The target was a bifunctional inhibitor/plant lipid transfer protein/seed storage helical domain-containing protein from Amborella trichopoda.

Target sequence: MAKNVVLFFTLIVLGSSIAQQTPQCQEMQREEMVRDLTPCLSYLTADVNSPDTLCCSGVQNVNAGANSRDMRQSICVCLKEVANGILNLKDDRAAALPGLCGVKLNIPISKSTDCTK

Starting antibody Fv, with heavy (H:) and light (L:) chains each numbered sequentially: VH: QVQLVQSGAEVKKPGASVKVSCKASGYSIRYYPISWVRQAPGQGIEWMGWINDENGETNYAQKVQGRVTMTTDRSTSTAYMDLRSLRSDDTAVYYCARGRALLPPDEPENSNMDVWGQGTTVTVSS VL: DVVMTQSPLSLPVTLGQPASISCRSSQSLLHSNGKNYLNWFQQRPGQSPRRLIYKASNRSSGVPDRFSGSGSGTDFTLKISRVEAEDVGFYYCMQSVDDSATFGGGTKVEIK

Computed backbone of the complex, before any changes:
């Protein structure tokens, strides 16, 4: 009886602690990032050879939001979610995109990024 | 800067057809499905269907199935809704609305509807 | 066939006072991805609908913070904390949990 109660409380505490430590992409952040980066899809999937003005404005907006550790972590999760949603994403184009738009984005646009840094 | 601009009002007789246009600016229709709804005078909003330009897929509400065709022209960034065999109860304001972005995955096509056209009044009378 | 029921159908309010609109669905709007696909729209007189709330509780960009959404599953609420004159018009909930959409019958908000 006492052993089962201790195991039960231990599982509850571990579950809560893990959930609280995981960085998340908030719904408003996700909608904003999708809006900002949707113009980049044609470049990222190789339908066009270079990002256009709307795409680069979106990249600049994402960069402008990356101004604290907490924001960089949540943006990292959002970028990972967006990258995983792109059919036929070209990884070399995703890596090149910030530079082509004149932006130093310290968070990779990648499907596999570890956002716990 | 993102907007949907629809074609002008139409007056039609029963049995005719109407084709309403919806021109998108500030983005590409390739990356957002377009939904069509209508609102009869003094009534609520009724969904008619959606079209996904990327893959050509459509989904029509049962009430208009067989009478409606939704198409897109990517070169002009324009969606079209063609309603045939018009009846007096098709009198309504017709709206286009932008669906979910095709980023991120696994969301319903009608989610969002964050941008709406100004509406197109279609009057069907003898 | 998801049925959306709004109440009340007519809601006269006093300026500066709160307002609350209820929306009930015949089926759960909780998608397999864990999100509730319930949206709220405002239609001012003579205008197109405008999205206020998406995924039950998220305010659209540019929507004042006096608007809030809550609820889960089959029961949802739109609240206006302090009604302003510009809030007059119709309010609609919409489900989009599957590949179709269903709107509620609408709620007319007017200043008394």
């Amino acid at each position: 009886m006492a052993k089962n109660v201790v195991l039960f409380f231990t599982l509850i505490v571990l579950g809560s602690s893990i959930a609280q430590q995981t960085p998340q992409c908030q719904e408003m952040q996700r909608e904003e990032m999708v809006r900002d980066l949707t113009p980049c899809l044609s470049y990222l999937t190789a339908d066009v050879n270079s990002p256009d003005t709307l795409c680069c404005s979106g990249v600049q907006n994402v960069n402008a939001g990356a101004n604290s550790r907490d924001m960089r972590q949540s943006i990292c999760v959002c970028l990972k979610e967006v990258a995983n949603g792109i059919l036929n994403l070209k990884d070399d184009r995703a890596a090149a995109l910030p530079g082509l738009c004149g932006v130093k984005l310290n968070i990779p646009i990648s499907k596999s990024t570890d956002c716990t840094k | 800067q993102v907007q949907l601009v629809q074609s002008g009002a139409e007056v039609k007789k029963p049995g005719a057809s109407v084709k309403v246009s919806c021109k998108a600016s500030g983005y590409s229709i390739r990356y957002y499905p377009i939904s069509w709804v209508r609102q009869a005078p003094g009534q609520g909003i009724e969904w008619m269907g959606w079209i996904n330009d990327e893959n050509g897929e459509t989904n029509y509400a049962q009430k208009v199935q067989g009478r409606v065709t939704m198409t897109t022209d990517r070169s002009t960034s324009t969606a079209y809704m063609d309603l045939r065999s018009l009846r007096s109860d098709d009198t309504a304001v017709y709206y286009c609305a932008r669906g979910r972005a095709l980023l991120p995955p696994d969301e319903p096509e009608n989610s969002n509807m964050d941008v709406w056209g100004q509406g197109t009044t279609v009057t069907v009378s003898s | 066939d998801v049925v959306m029921t709004q109440s009340p159908l007519s809601l006269p309010v006093t300026l500066g006072q709160p307002a609350s609109i209820s929306c009930r669905s015949s089926q759960s709007l909780l998608h397999s991805n864990g999100k509730n696909y319930l949206n709220w729209f405002q239609q001012r007189p003579g205008q197109s609908p405008r999205r206020l709330i998406y995924k039950a509780s998220n305010r659209s960009s540019g929507v004042p913070d006096r608007f809030s959404g809550s609820g889960s599953g089959t029961d949802f609420t739109l609240k206006i904390s302090r009604v302003e004159a510009e809030d007059v018009g119709f309010y609609y909930c919409m489900q989009s949990v599957d590949d179709s959409a269903t709107f509620g019958g609408g709620t007319k908000v007017e200043i008394k």

All structures and binding outcomes here were predicted by computer, not measured.

The first trial, H:Tyr32Arg, replaced a CDR-H1 ring that rested against the target's Thr38. Predicted binding was reduced. The variant could not be placed reliably, but a positive charge near the target's Arg35 may have been unwelcome.

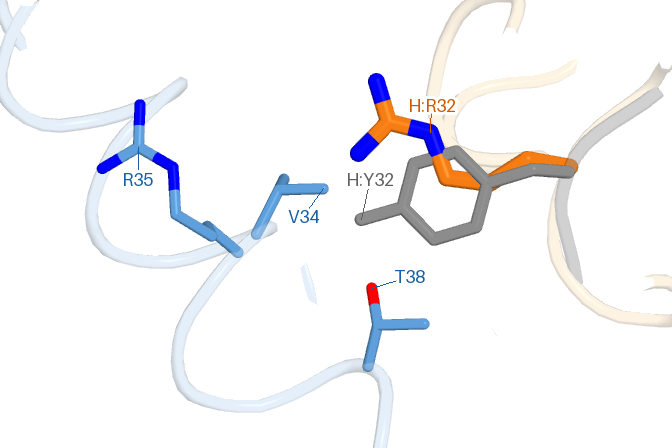
H:Tyr32Arg overlaid on the parent pose, with the old side chain gray, the new one orange and target Val34, Arg35 and Thr38 blue. Only one of the repeated predictions is pictured each time, with dashes for its possible hydrogen bonds; only those that persist from model to model count as bonds in the text.

H:Ala101Ile enlarged a CDR-H3 residue that grazed the target's Val34. The variant was expected to be a weaker binder. Its pose was uncertain, though a branched side chain may have been too bulky so close to the target helix.

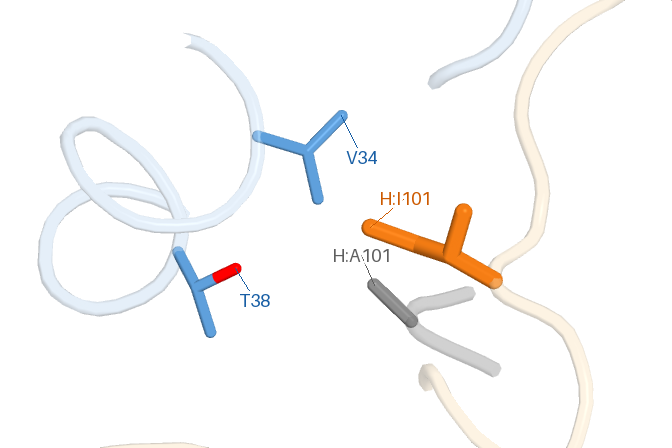
H:Ala101Ile near target Val34 and Thr38.

H:Leu103Phe altered the CDR-H3 residue nestled among the target's Val34, Leu41, Val82 and Ile86. Predicted binding was essentially unchanged. No dependable pose emerged, but this hydrophobic patch perhaps tolerated either nonpolar side chain.

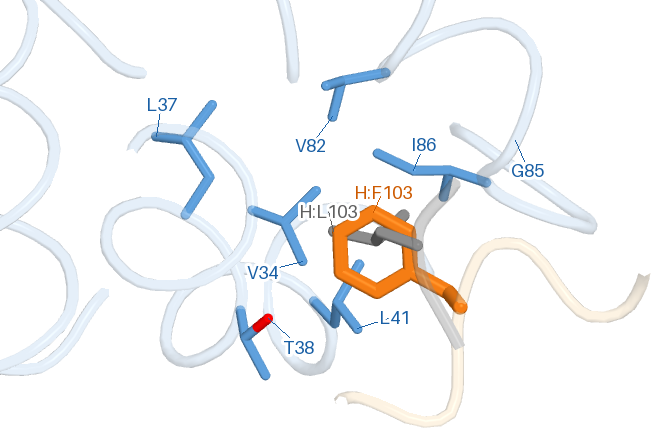
H:Leu103Phe among target Val34, Leu41, Val82 and Ile86.

The next trial combined H:Arg100Met, at a CDR-H3 position without lasting target contact, and L:Tyr54Phe, at a framework residue that touched and hydrogen-bonded to the target's Glu31. Predicted binding was improved, and this became the parent sequence. H:Met100 lay against Glu31, L:Phe54 met Glu27, Met28 and Glu31, and H:Leu102 reached the target's Leu41. Broader nonpolar contact probably outweighed the lost hydrogen bond, though neither substitution was tested alone.

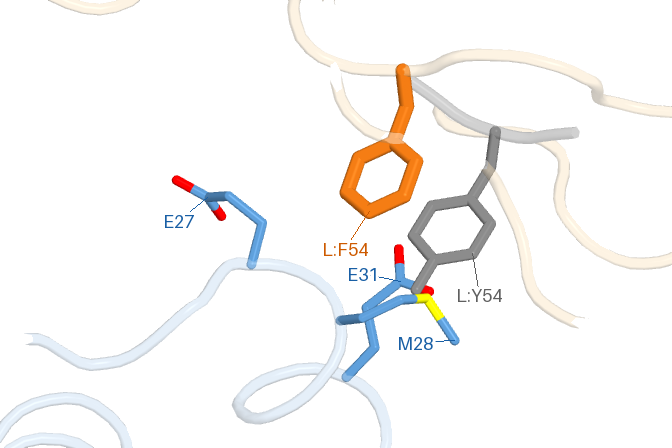
L:Tyr54Phe beside target Glu27, Met28 and Glu31.

L:Ser61Arg lengthened a CDR-L2 residue that only brushed the target's Met28. Predicted binding stayed about level, so the parent was kept. The arginine formed a salt bridge with the target's Glu32, but ion pairs at an exposed edge often contribute little.

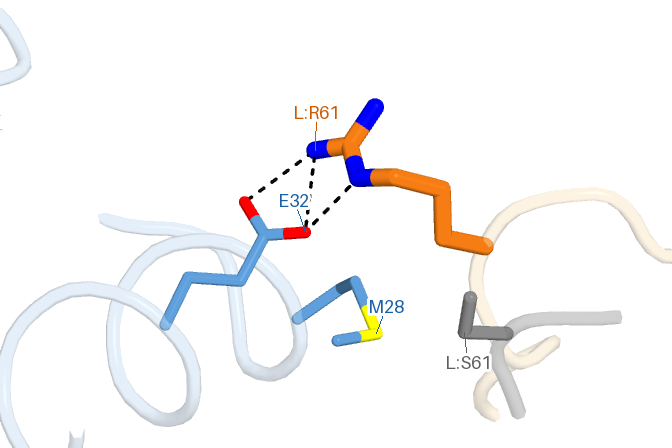
L:Ser61Arg with target Met28 and Glu32.

H:Leu102Asn, at a CDR-H3 residue touching the target's Val34 and Leu41, was paired with L:Phe54Tyr, which restored the hydroxyl beside Glu27, Met28 and Glu31. The result was a large predicted loss, with no trustworthy pose. An amide would suit the hydrophobic patch poorly, but either substitution could have been responsible.

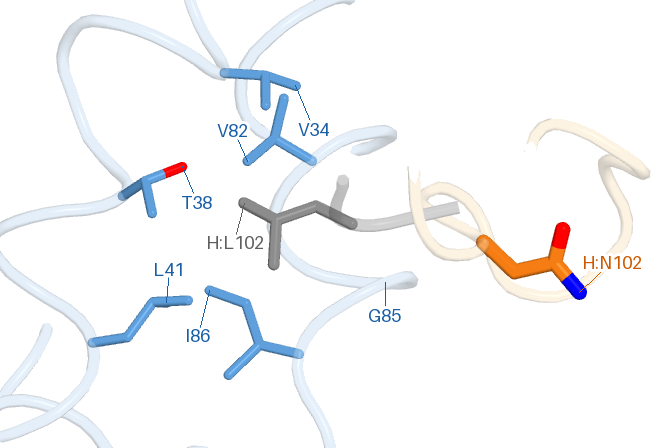
H:Leu102Asn overlaid on the parent pose near target Val34 and Leu41.

L:Arg59Leu removed a CDR-L2 charge in marginal contact with the target's Met28. Predicted binding hardly moved. Leucine was just as peripheral, suggesting that this position mattered little.

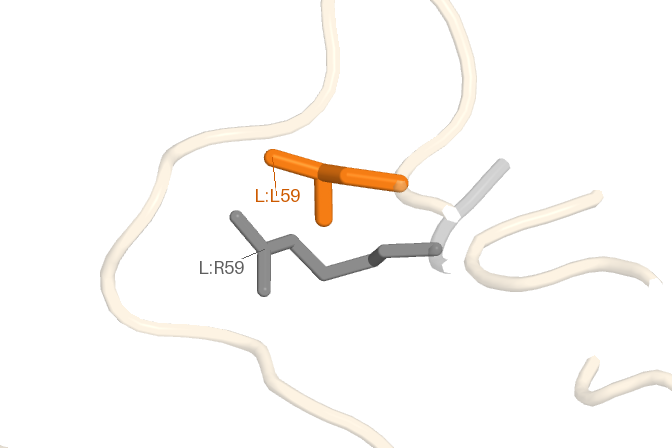
L:Arg59Leu, with no target residue close enough to draw.

H:Met100Gln, at the residue lying against the target's Glu31, was then tried with L:Phe54Tyr, again beside Glu27, Met28 and Glu31. This variant was expected to be a much weaker binder, and its placement was unresolved. Both substitutions added polarity where the parent made nonpolar contact. The tyrosine was now common to two large losses, which cast suspicion on it without isolating it.

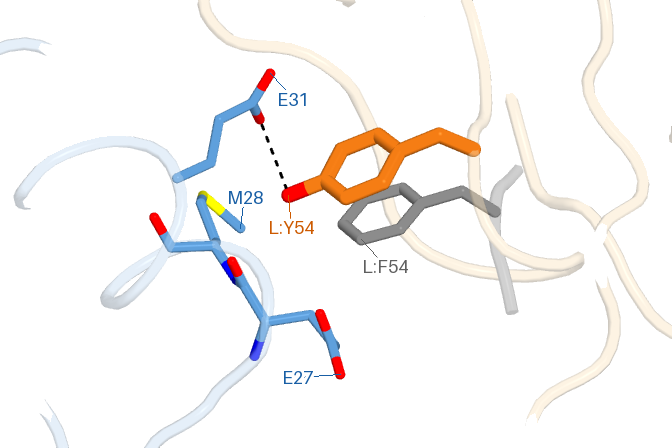
L:Phe54Tyr beside target Glu27, Met28 and Glu31.

L:Ser60Leu changed another CDR-L2 residue that skimmed the target's Met28. Predicted binding was sharply reduced, and no reliable pose was found. So faint a contact did not explain the loss; leucine may have crowded the interface or disturbed the loop.

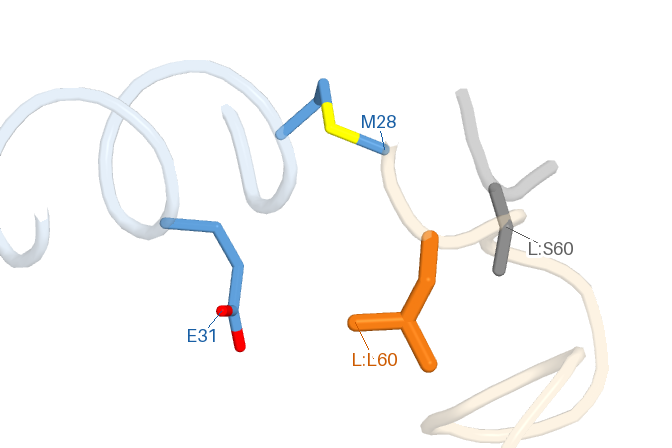
L:Ser60Leu near target Met28 and Glu31.

H:Tyr32His replaced the ring on the target's Thr38, while H:Pro104Leu replaced a CDR-H3 proline loosely adjoining Arg30, Glu81 and Gly85. Together they gave a predicted gain and were carried forward. The pose shifted: H:His32 touched and hydrogen-bonded to the target's Arg35, H:Leu104 met Val34 and Gly85, H:Leu103 added Thr38 and Leu41, and H:Tyr31 reached Pro39. Meanwhile H:Arg30 lost its salt bridge to the target's Asp47, and H:Tyr31 and H:Leu102 left Leu41. Histidine, being mostly neutral, plausibly suited Arg35 better than arginine had, and leucine extended the nonpolar contact, but their shares could not be separated.

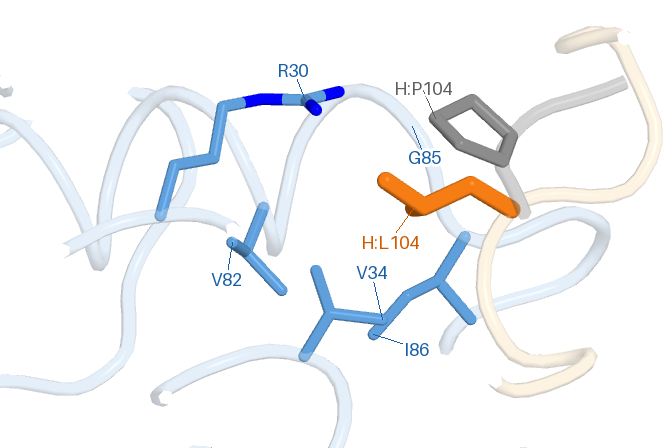
H:Pro104Leu near target Val34, Gly85 and Ile86, with the old binder overlaid on the new pose.

H:Gly99Asn added a side chain to a CDR-H3 residue whose backbone hydrogen-bonded to the target's Arg35. A predicted loss followed. Asparagine held no stable contact, and although H:Leu104 reached the target's Arg30, it left Gly85, while H:His32 and H:Leu103 also lost contacts. The loop probably needed glycine's small size or flexibility.

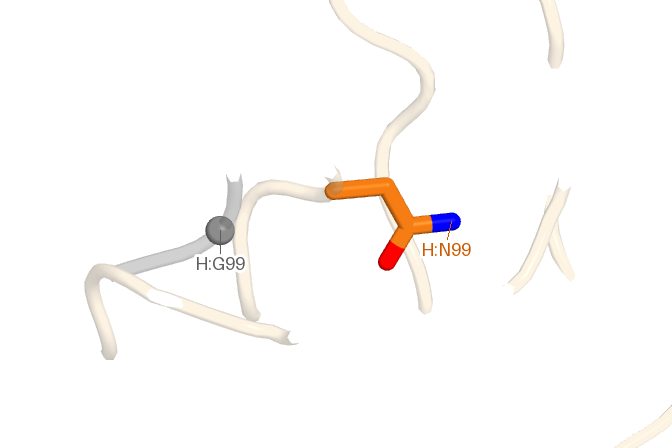
H:Gly99Asn, with no target residue near enough to show.

H:Leu103Asn, amid the target's Val34, Leu37, Thr38, Leu41 and Ile86, came with L:Phe54Gly, which removed the ring from Glu27, Met28 and Glu31. Predicted binding was greatly reduced, leaving the pose in doubt. Two hydrophobic anchors had probably been lost at once, with their separate costs unknown.

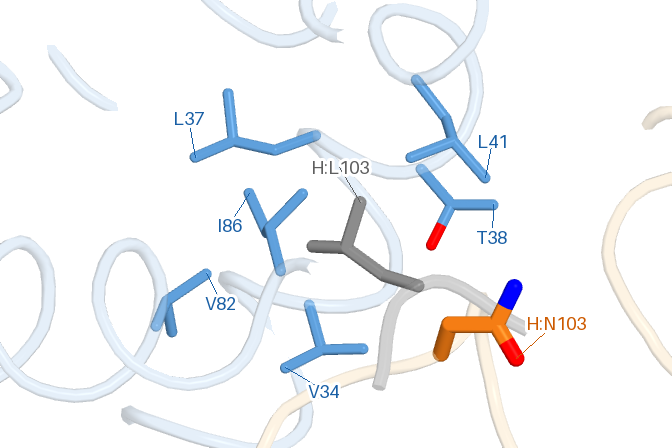
H:Leu103Asn overlaid on the parent pose among target Val34, Leu37, Leu41 and Ile86.

H:Met100Glu changed a residue now touching the target's Glu31, Val34 and Arg35, and L:Phe54Pro replaced the ring over Glu27, Met28 and Glu31. The pair was expected to make a far weaker binder, for which no convincing pose was obtained. Glutamate could have repelled Glu31, and proline could have removed contact and strained the framework.

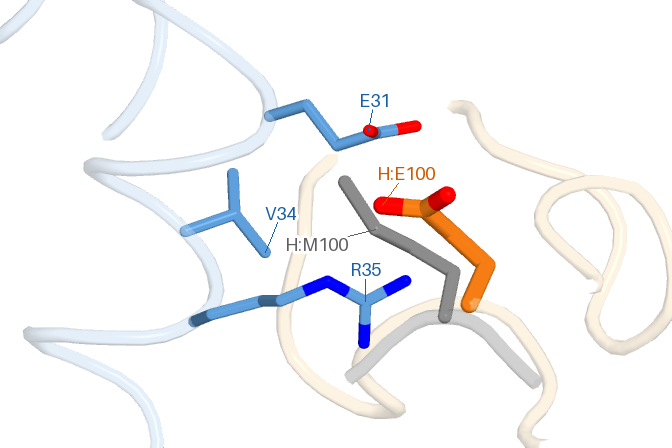
H:Met100Glu overlaid on the parent pose near target Glu31, Val34 and Arg35.

H:Glu107Asp shortened a CDR-H3 side chain that formed a salt bridge with the target's Arg30. This brought a predicted loss. Aspartate kept the charge but not the bridge, apparently lacking the reach, and H:His32, H:Met100 and H:Ala101 each gave up contact too.

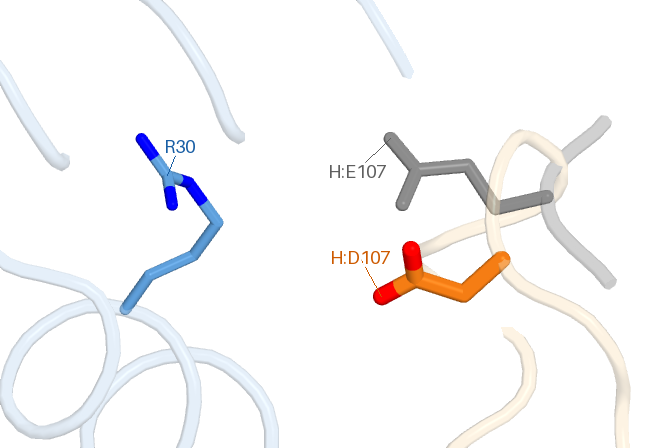
H:Glu107Asp with target Arg30.

H:Asn112Ser trimmed a CDR-H3 residue that hydrogen-bonded to the target's Glu31 and Arg35. The variant was expected to be a stronger binder and became the parent sequence. Serine made no persistent contact, and H:Met100 drew away from the target's Val34, so the contacts did not explain the gain. The asparagine's hydrogen bonds may not have repaid the cost of burying its amide.

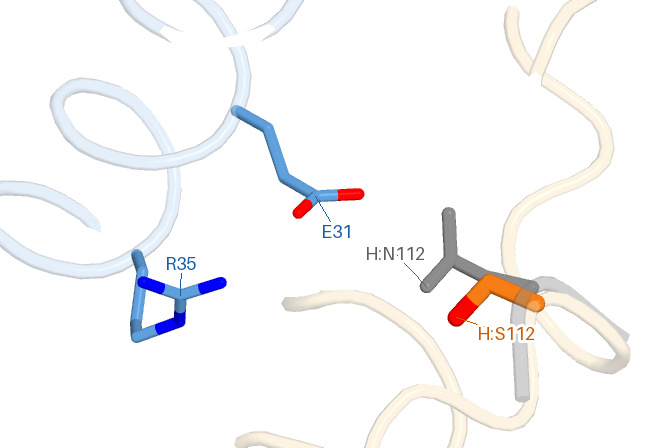
H:Asn112Ser near target Glu31 and Arg35.

H:Ala101Ser added a hydroxyl to a residue now seated against the target's Val34 and Arg35. Predicted binding was reduced. Serine traded those contacts for a hydrogen bond to Thr38, while H:Arg30 regained the target's Asp47 and H:Tyr31 returned to Leu41 and Ser42, as in the starting pose. Taken with the isoleucine result, this suggested a site suited to something both small and nonpolar.

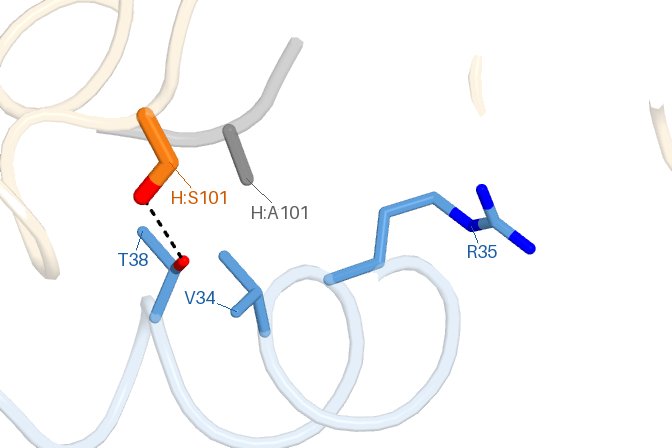
H:Ala101Ser with target Val34, Arg35 and Thr38.

L:Lys35Arg altered a CDR-L1 residue that touched and formed a salt bridge with the target's Glu27, close to the like-charged Arg30. The outcome was a predicted gain, and the substitution was kept. Arginine preserved the bridge and also lay against Arg30, while H:Met100 recovered Val34 and L:Phe54 lost Glu31. Flat guanidinium groups can stack despite their shared charge, which may have helped.

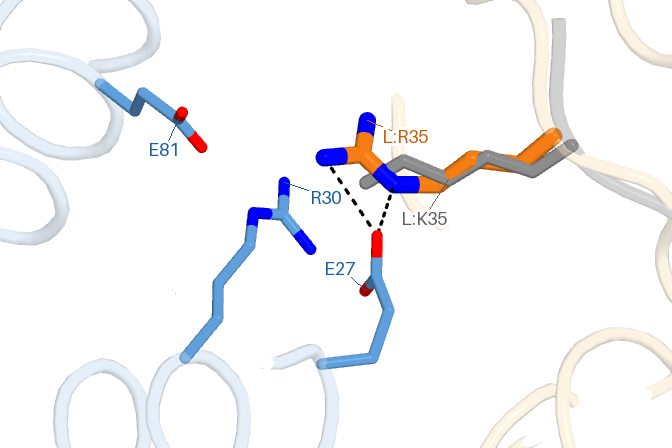
L:Lys35Arg with target Glu27, Arg30 and Glu81.

The best design overall carried H:Tyr32His, H:Arg100Met, H:Pro104Leu, H:Asn112Ser, L:Lys35Arg and L:Tyr54Phe. It had a confidently modelled interface and was expected to be a much stronger binder than the start.

Its sequence was: VH: QVQLVQSGAEVKKPGASVKVSCKASGYSIRYHPISWVRQAPGQGIEWMGWINDENGETNYAQKVQGRVTMTTDRSTSTAYMDLRSLRSDDTAVYYCARGMALLLPDEPENSSMDVWGQGTTVTVSS VL: DVVMTQSPLSLPVTLGQPASISCRSSQSLLHSNGRNYLNWFQQRPGQSPRRLIFKASNRSSGVPDRFSGSGSGTDFTLKISRVEAEDVGFYYCMQSVDDSATFGGGTKVEIK

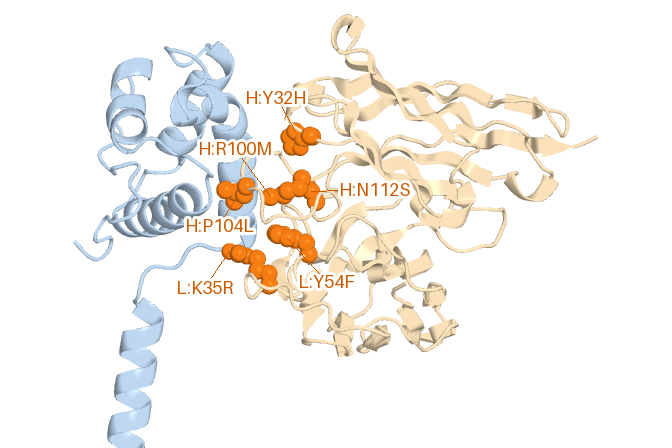
The final complex, with the target pale blue, the binder pale orange and the substituted side chains as orange spheres.

The predictions favored a hydrophobic CDR-H3 over the target's Val34, Leu37, Leu41 and Ile86, with H:Leu103 at its center and H:Leu104 and H:Met100 alongside. L:Phe54 covered Glu27 and Met28, and H:His32 met Arg35. Support for H:Leu104, H:Met100, L:Phe54 and H:His32 came from paired substitutions. Around this core, the target's charges were matched by long side chains: H:Glu107 for Arg30, and L:Arg35 with L:Lys55 for Glu27. Small residues were preferred at H:Gly99, H:Ala101, H:Ser112 and L:Ser60.

The predictions argued against arginine at H:32, a shorter acid at H:107, bulk at the small positions and, on paired evidence, polar replacements at H:100, H:102 and H:103 or any tested departure from L:Phe54. An added salt bridge or hydrogen bond did not by itself bring a predicted gain.